# A nanobody against a Clostridiaceae lyase/epimerase

The target was a lactoylglutathione lyase/methylmalonyl-CoA/ethylmalonyl-CoA epimerase from Clostridiaceae, possibly a single domain of it, and its site posed a mixed chemical problem. Hydrophobic side chains lay among polar, acidic and basic ones, so a binder had to cover nonpolar surface without stranding groups that need water or a partner.

Target sequence: MIHKRLHHIGVIMPSLEEAEAFMKQFGLEVDHKGYVAPYHAHYIFTKMNENESESPLELLIPTEGVLAQYNKGRGGIHHICYEVDDVQAACDEFVSKGYEMLEKEVSQASPTMKINFVRPKYTHGILVEFMEITEPTEDYLK

Starting nanobody (VHH): EVQLVESGGGLVQAGGSLRLSCVASGINLDGSMMAWYRQPPGNERDWVATIDDDDSSYADSVKGRFTVSRDNAKNTLYLQMNSLEPEDTATYYCWDDYDMIWGQGTLVTVSS

Here is the predicted structure of the unmutated complex.
């Protein structure tokens, strides 16, 4: 409907060591890394294969908070993310259909990504993220 | 409809104690991961404590002073706050994992 592609699957890893072991186990390579301050988590995006037939994984390594306790501390699959042309428009469309977004406002979560999530009760308990890739900005959540 | 309602906030002297309550409706707290967060004036919301079954965890700034617990028969989450400091001044929110719902908050002010 409104998505360009499945951009990534977010996966919580209990530690950096476990994330690295997982990547080695499946031959995954780092594309880029960062930190998401609201979630108290480091992230690693994996490289797509050469012909881009795979979506990357976002490996989240929380240091504290609710993500660190996810699935009794074992981690696991956390969310799926659809890339959209306009995240505000995607949110507005869902709200017009009677669904709720998780956050009141769209957030600039990194230098190049605006995001929001659909409240899981409307998506069968699956945490679904909408994400728009933006021009780089210094005005993002730190 | 899922609702979380916090209560028990107020003004307290430094070194004092306060117990916050969060009553849930529309969900059963038994088996859910629940958390307390706080938002100091003019700042972002910070994680305080999490409870999942009998397991609890705490932010370093409150460890040893705060205790999270729950009473499943009353569908209520508690936060016992001891040895309060002025830096603990904030609006306190409960949060549930089931549908990622926030309560409306209860204000705690710790005076020196």

Residues were numbered sequentially along each chain, not by an antibody scheme. All structures and rankings came from prediction rather than measurement. Each mutant was compared with its parent, the best design up to that point.

At the start, the nanobody's CDR1, CDR2 and framework covered the target from Glu64 to Lys72, including the helical Val66 and Gln69. CDR3 reached target Leu102, Arg119, Lys121 and Leu127.

## CDR2 and the target's basic residues

Changing nanobody aspartate 52 to glutamate and aspartate 99 to threonine gave a mutant that ranked far worse. In the parent, Asp52 of CDR2 formed a salt bridge with target Lys72, while Asp99 of CDR3 hydrogen-bonded to target Arg119 and Lys121. The mutant could not be placed reliably on the target, leaving its contacts unknown.

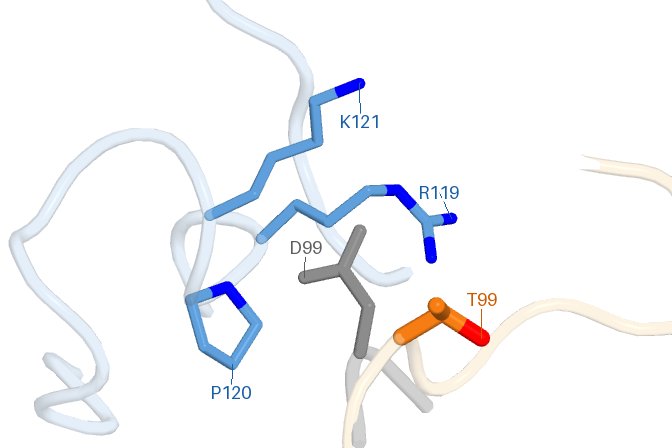
Aspartate 99 (gray) to threonine (orange), overlaid on the parent's pose, with target Arg119, Pro120 and Lys121 (blue). The close-ups each come from a single predicted structure, whose polar contacts are dashed; only those that persist from model to model count as bonds in the text.

Serine 57 to arginine with aspartate 99 to glutamate ranked better and became the parent. In CDR2, Arg57 lay against target Gln69 where serine had hydrogen-bonded, and the nanobody's Asp55 backbone gained a hydrogen bond to that glutamine. Glu99 gave up target Lys121 but formed a salt bridge with Arg119, plausibly through its longer reach. Either substitution could have supplied the gain.

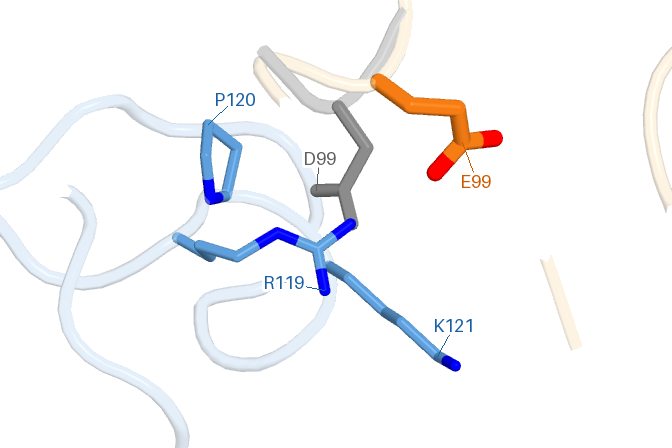
Aspartate 99 to glutamate, with target Arg119, Pro120 and Lys121.

Serine 32 to histidine, combined with arginine 57 back to serine, ranked far lower. Neither side chain at CDR1 position 32 touched the target consistently. Ser57 only grazed target Gln69, and the nanobody's Asp55 backbone bond disappeared, suggesting that arginine had helped position the loop.

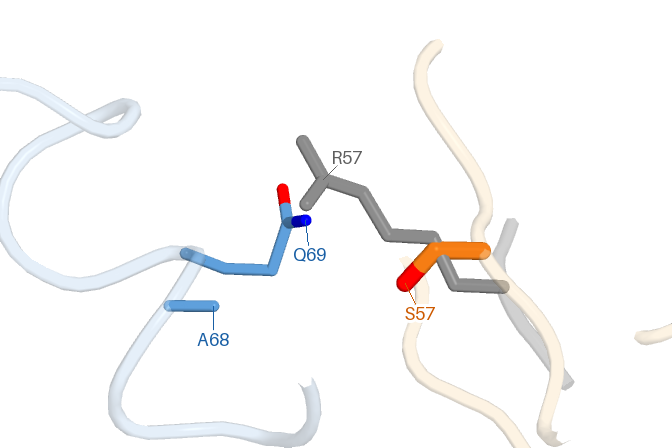
Arginine 57 to serine, with target Ala68 and Gln69.

The mutant carrying glycine 31 to aspartate and threonine 50 to serine ranked higher, and both substitutions were kept. Position 31 stayed off the interface. Ser50 in CDR2 retained threonine's hydrogen bond to target Gln69 without pressing against it, and nanobody Trp95 regained contact with target Val66. Removing a methyl group may have eased the fit.

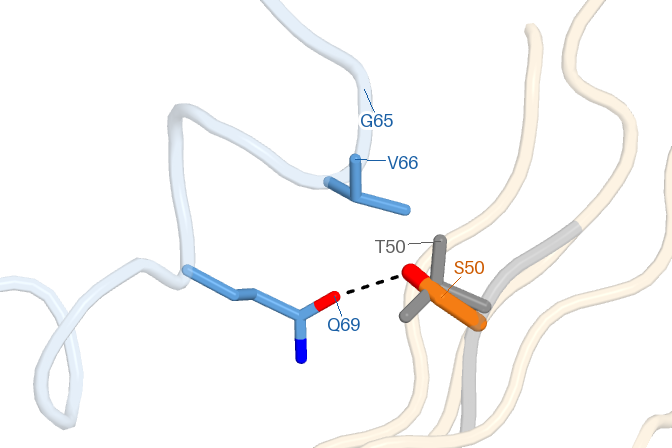
Threonine 50 to serine, with target Gly65, Val66 and Gln69.

Returning serine 50 to threonine while changing arginine 57 to threonine ranked far worse. Both threonines touched target Gln69, but the hydrogen bond moved from position 50 to 57. Bonds from nanobody Asp55 to target Gln69 and from framework Asp46 to target His40 were lost, hinting at a shifted fit.

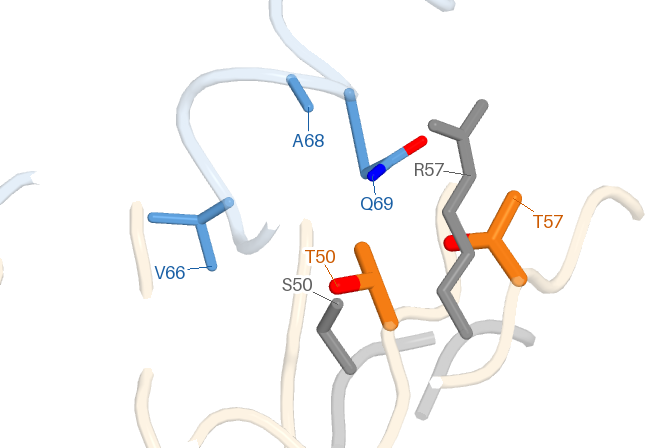
Serine 50 and arginine 57 to threonine, with target Val66, Ala68 and Gln69.

With aspartate 55 to glutamate and isoleucine 101 to arginine, the design ranked lower. Glu55 preserved the backbone bond to target Gln69. Where Ile101 in CDR3 had only brushed target Arg119, arginine reached a salt bridge with target Glu100 but also lay against Arg119. Repulsion between the arginines may have offset the new pairing.

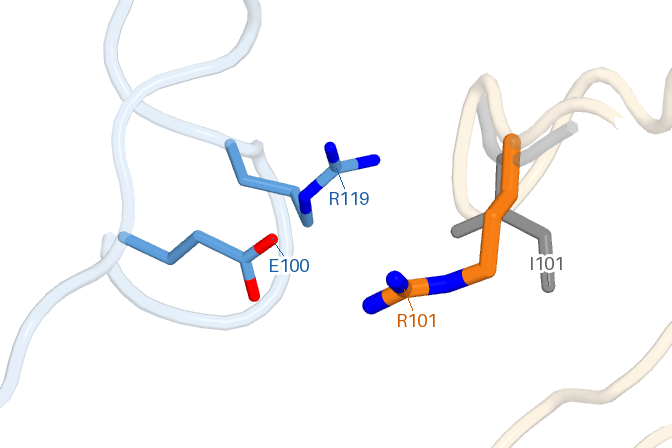
Isoleucine 101 to arginine, with target Glu100 and Arg119.

## CDR1 and CDR2 along the target helix

Aspartate 30 to glutamate plus methionine 33 to leucine ranked better, making this CDR1 mutant the parent. Position 30 had no lasting contact in either form. Leu33 covered target Val66 and Gln69 as methionine had, while nanobody Trp95 left Val66. Leucine's lower flexibility might have helped, but the contacts did not explain the gain.

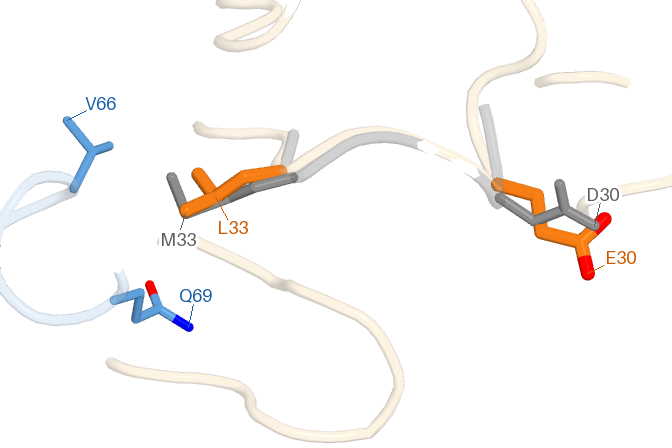
Methionine 33 to leucine and aspartate 30 to glutamate, with target Val66 and Gln69.

Leucine 33 to phenylalanine alongside serine 50 to threonine ranked far lower. Phe33 still covered target Val66 and Gln69, and Thr50 added packing to the hydrogen bond with Gln69. However, nanobody Asp53 lost its salt bridge to target Lys72, and Asp55 lost its backbone bond. The extra bulk may have displaced CDR2.

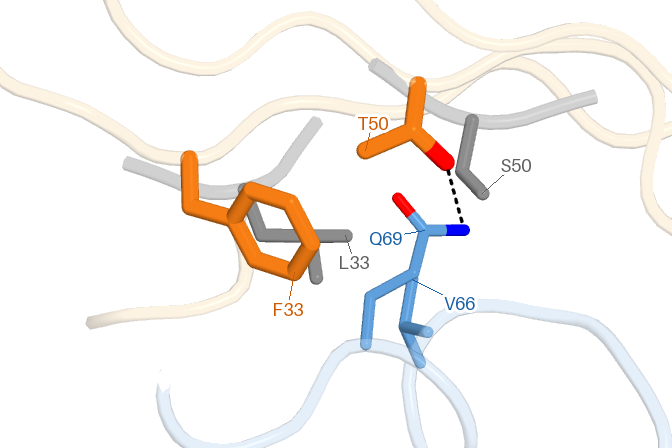
Leucine 33 to phenylalanine and serine 50 to threonine, with target Val66 and Gln69.

Paired instead with isoleucine 101 to valine, leucine 33 to phenylalanine ranked worse than the parent. The ring kept leucine's partners, Val101 made fuller contact with target Arg119, and the CDR2 bonds survived. The milder decline suggested that Thr50 had contributed to the previous result, although neither mutant isolated it.

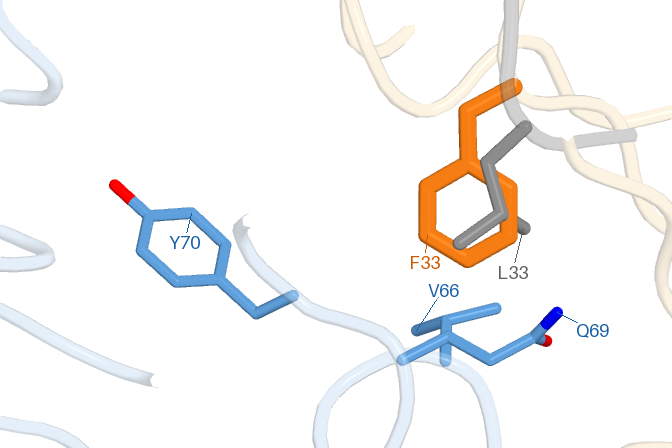
Leucine 33 to phenylalanine, with target Val66, Gln69 and Tyr70.

A CDR2 mutant with isoleucine 51 to leucine and aspartate 55 to glutamine ranked far worse. Position 51 lost only a marginal contact with target Gln69, Gln55 kept the backbone bond, and nanobody Arg57 gained a hydrogen bond to the backbone of target Ala68. These changes did not account for so large a drop.

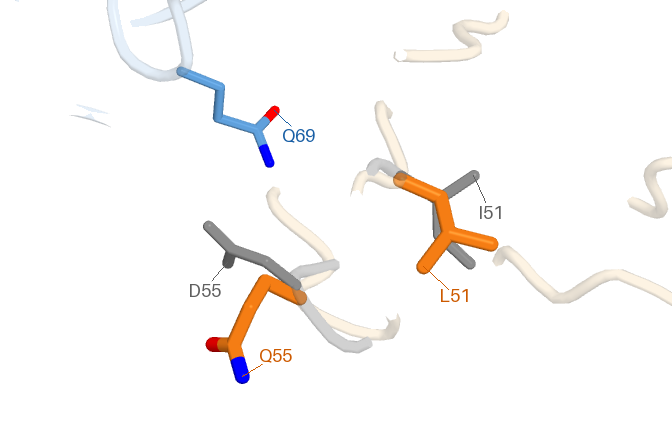
Isoleucine 51 to leucine and aspartate 55 to glutamine, with target Gln69.

Changing leucine 33 to isoleucine and aspartate 52 to threonine ranked lower. Ile33 kept the same partners, but neutral Thr52 rested on target Gln69 instead of pairing with Lys72. Nanobody Asp53 also lost that lysine, and Met100 lost its backbone bond to target Arg119. Salt bridges gained at target Glu103 and Arg119 apparently did not compensate.

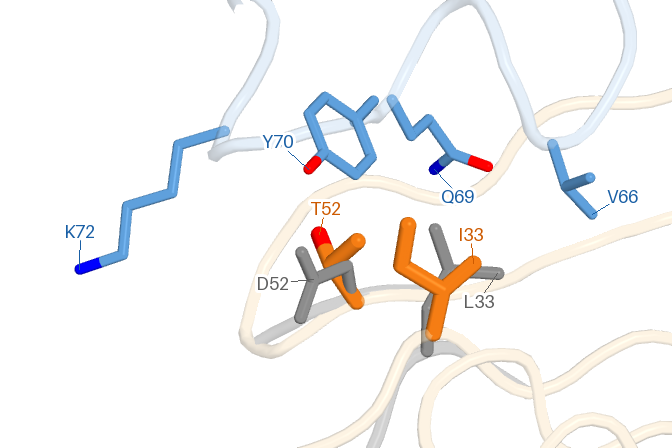
Leucine 33 to isoleucine and aspartate 52 to threonine, with target Val66, Gln69, Tyr70 and Lys72.

Serine 50 to aspartate with arginine 57 to asparagine ranked worse. Serine's hydrogen bond and arginine's packing at target Gln69 both gave way to glancing contacts, and the nanobody's Asp55 backbone bond vanished. Polarity alone seemed insufficient to engage this glutamine.

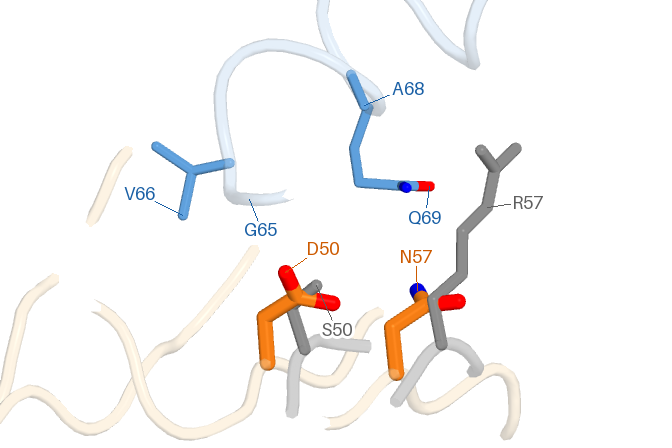
Serine 50 to aspartate and arginine 57 to asparagine, with target Gly65, Val66, Ala68 and Gln69.

The combination of leucine 33 to glutamine and aspartate 55 to threonine ranked far lower. Gln33 stayed against target Val66 and hydrogen-bonded to its backbone, but left Gln69. Thr55 lost the backbone bond to the same target glutamine, so reduced contact there was a plausible cause.

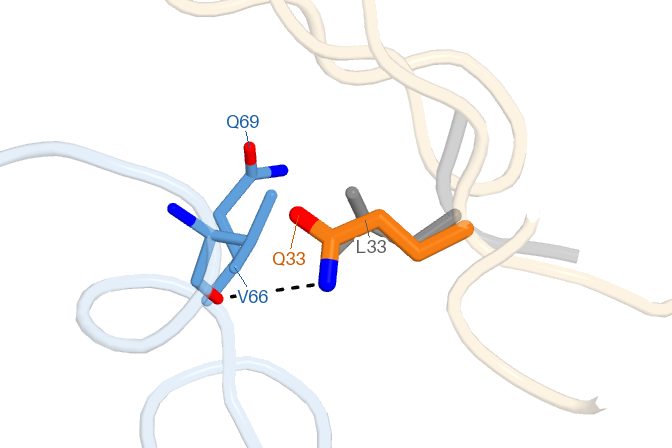
Leucine 33 to glutamine, with target Val66 and Gln69.

## CDR3 and the edges of the site

Tyrosine 98 to asparagine with methionine 100 to lysine ranked higher and was carried forward. Position 98 made no persistent contact before or after. Lys100 kept methionine's contacts with target Leu102, Pro120 and Leu127, presumably through its hydrocarbon stem, and the backbone bond to Arg119. Elsewhere, framework Arg45 gained a salt bridge to target Glu103, while nanobody Asp52 and Trp95 settled against target Lys72 and Leu102, respectively. The benefit may therefore have been indirect.

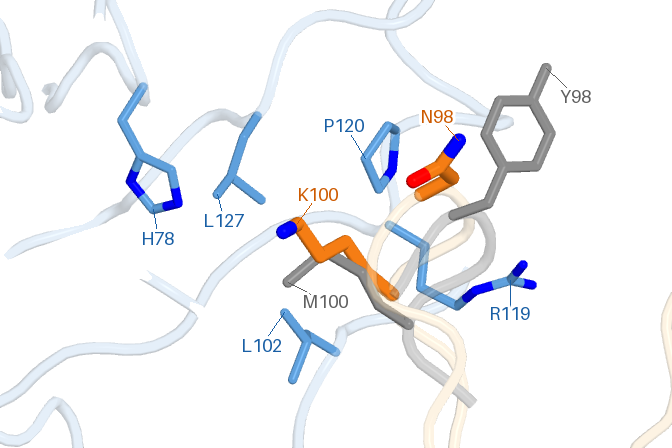
Methionine 100 to lysine and tyrosine 98 to asparagine, with target His78, Leu102, Arg119, Pro120 and Leu127.

Aspartate 55 to glutamate together with aspartate 97 to serine ranked worse. Glu55 retained the backbone bond, but Ser97 lost aspartate's contact with target Val66. Nanobody Tyr37 and Trp95 met that valine instead, and the contacts just gained at target Glu103, Lys72 and Leu102 disappeared, possibly explaining the decline.

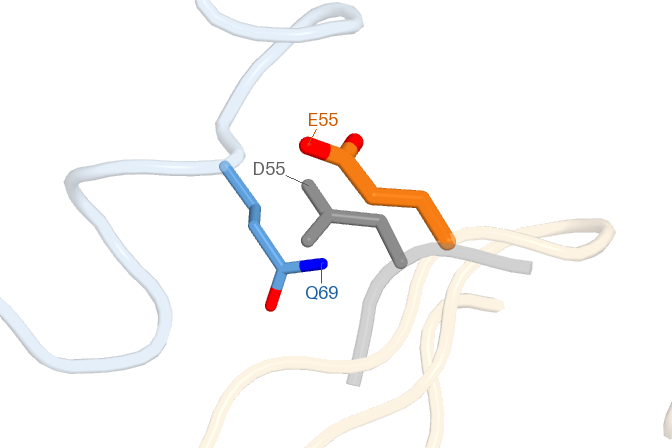
Aspartate 55 to glutamate, with target Gln69.

Alanine 59 to glycine with asparagine 98 to threonine ranked about level with the parent, which was retained. Gly59 in CDR2 lost a faint contact with target Glu64, and position 98 remained off the interface. Nanobody Tyr37 replaced Asp97 against target Val66, apparently an even exchange.

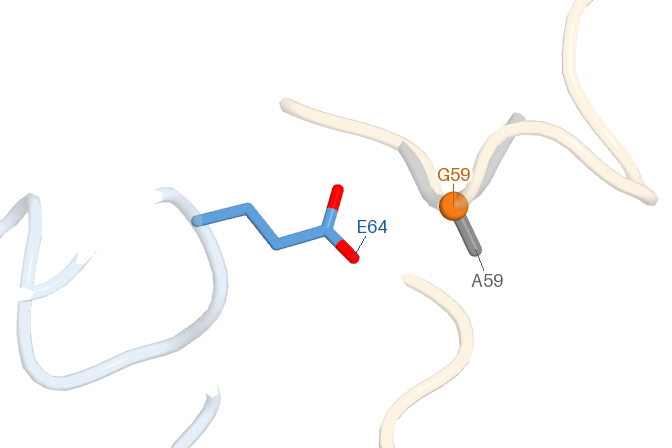
Alanine 59 to glycine, with target Glu64.

Leucine 33 to isoleucine with alanine 59 to leucine ranked about the same and was not adopted. Ile33 kept leucine's partners, and Leu59 merely skimmed target His40 and Glu64. New framework packing at target Val66 and His40 may have balanced the loss of nanobody Asp52's packing and Lys100's backbone bond.

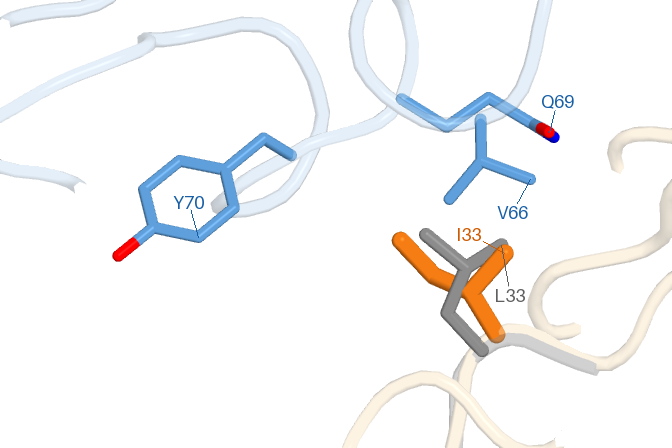
Leucine 33 to isoleucine, with target Val66, Gln69 and Tyr70.

## The whole interface

The best design was the parent that introduced Asn98 and Lys100, having inherited Glu30, Asp31, Leu33, Ser50, Arg57 and Glu99. It ranked far better than the start, with a confidently predicted interface.

Final nanobody: EVQLVESGGGLVQAGGSLRLSCVASGINLEDSLMAWYRQPPGNERDWVASIDDDDSRYADSVKGRFTVSRDNAKNTLYLQMNSLEPEDTATYYCWDDNEKIWGQGTLVTVSS

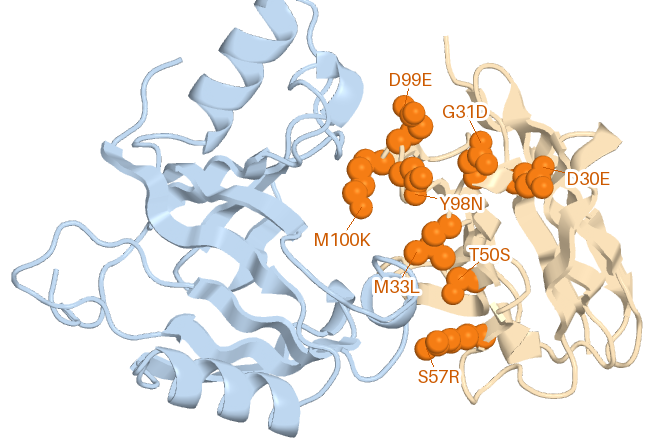
The final complex, with the target pale blue, the nanobody pale orange and substituted side chains as orange spheres.

Because substitutions came in pairs, preferences at single positions remained inferences. Around target Val66 and Gln69, the predictions favored a medium aliphatic side chain at nanobody position 33, a small hydrogen-bonding serine at 50, arginine at 57 and aspartate at 55, although the last bonded through its backbone. They also favored aspartates at 52 and 53 facing target Lys72, glutamate at 99 facing target Arg119, and a long side chain at 100 across target Leu102, Pro120 and Leu127. Nanobody positions 59 and 98 appeared tolerant.

The choices to avoid in the nanobody, as predicted, were phenylalanine or glutamine at 33, threonine or aspartate at 50, short side chains at 57, replacement of Asp52 or Asp55, and arginine at 101 beside the target's own Arg119.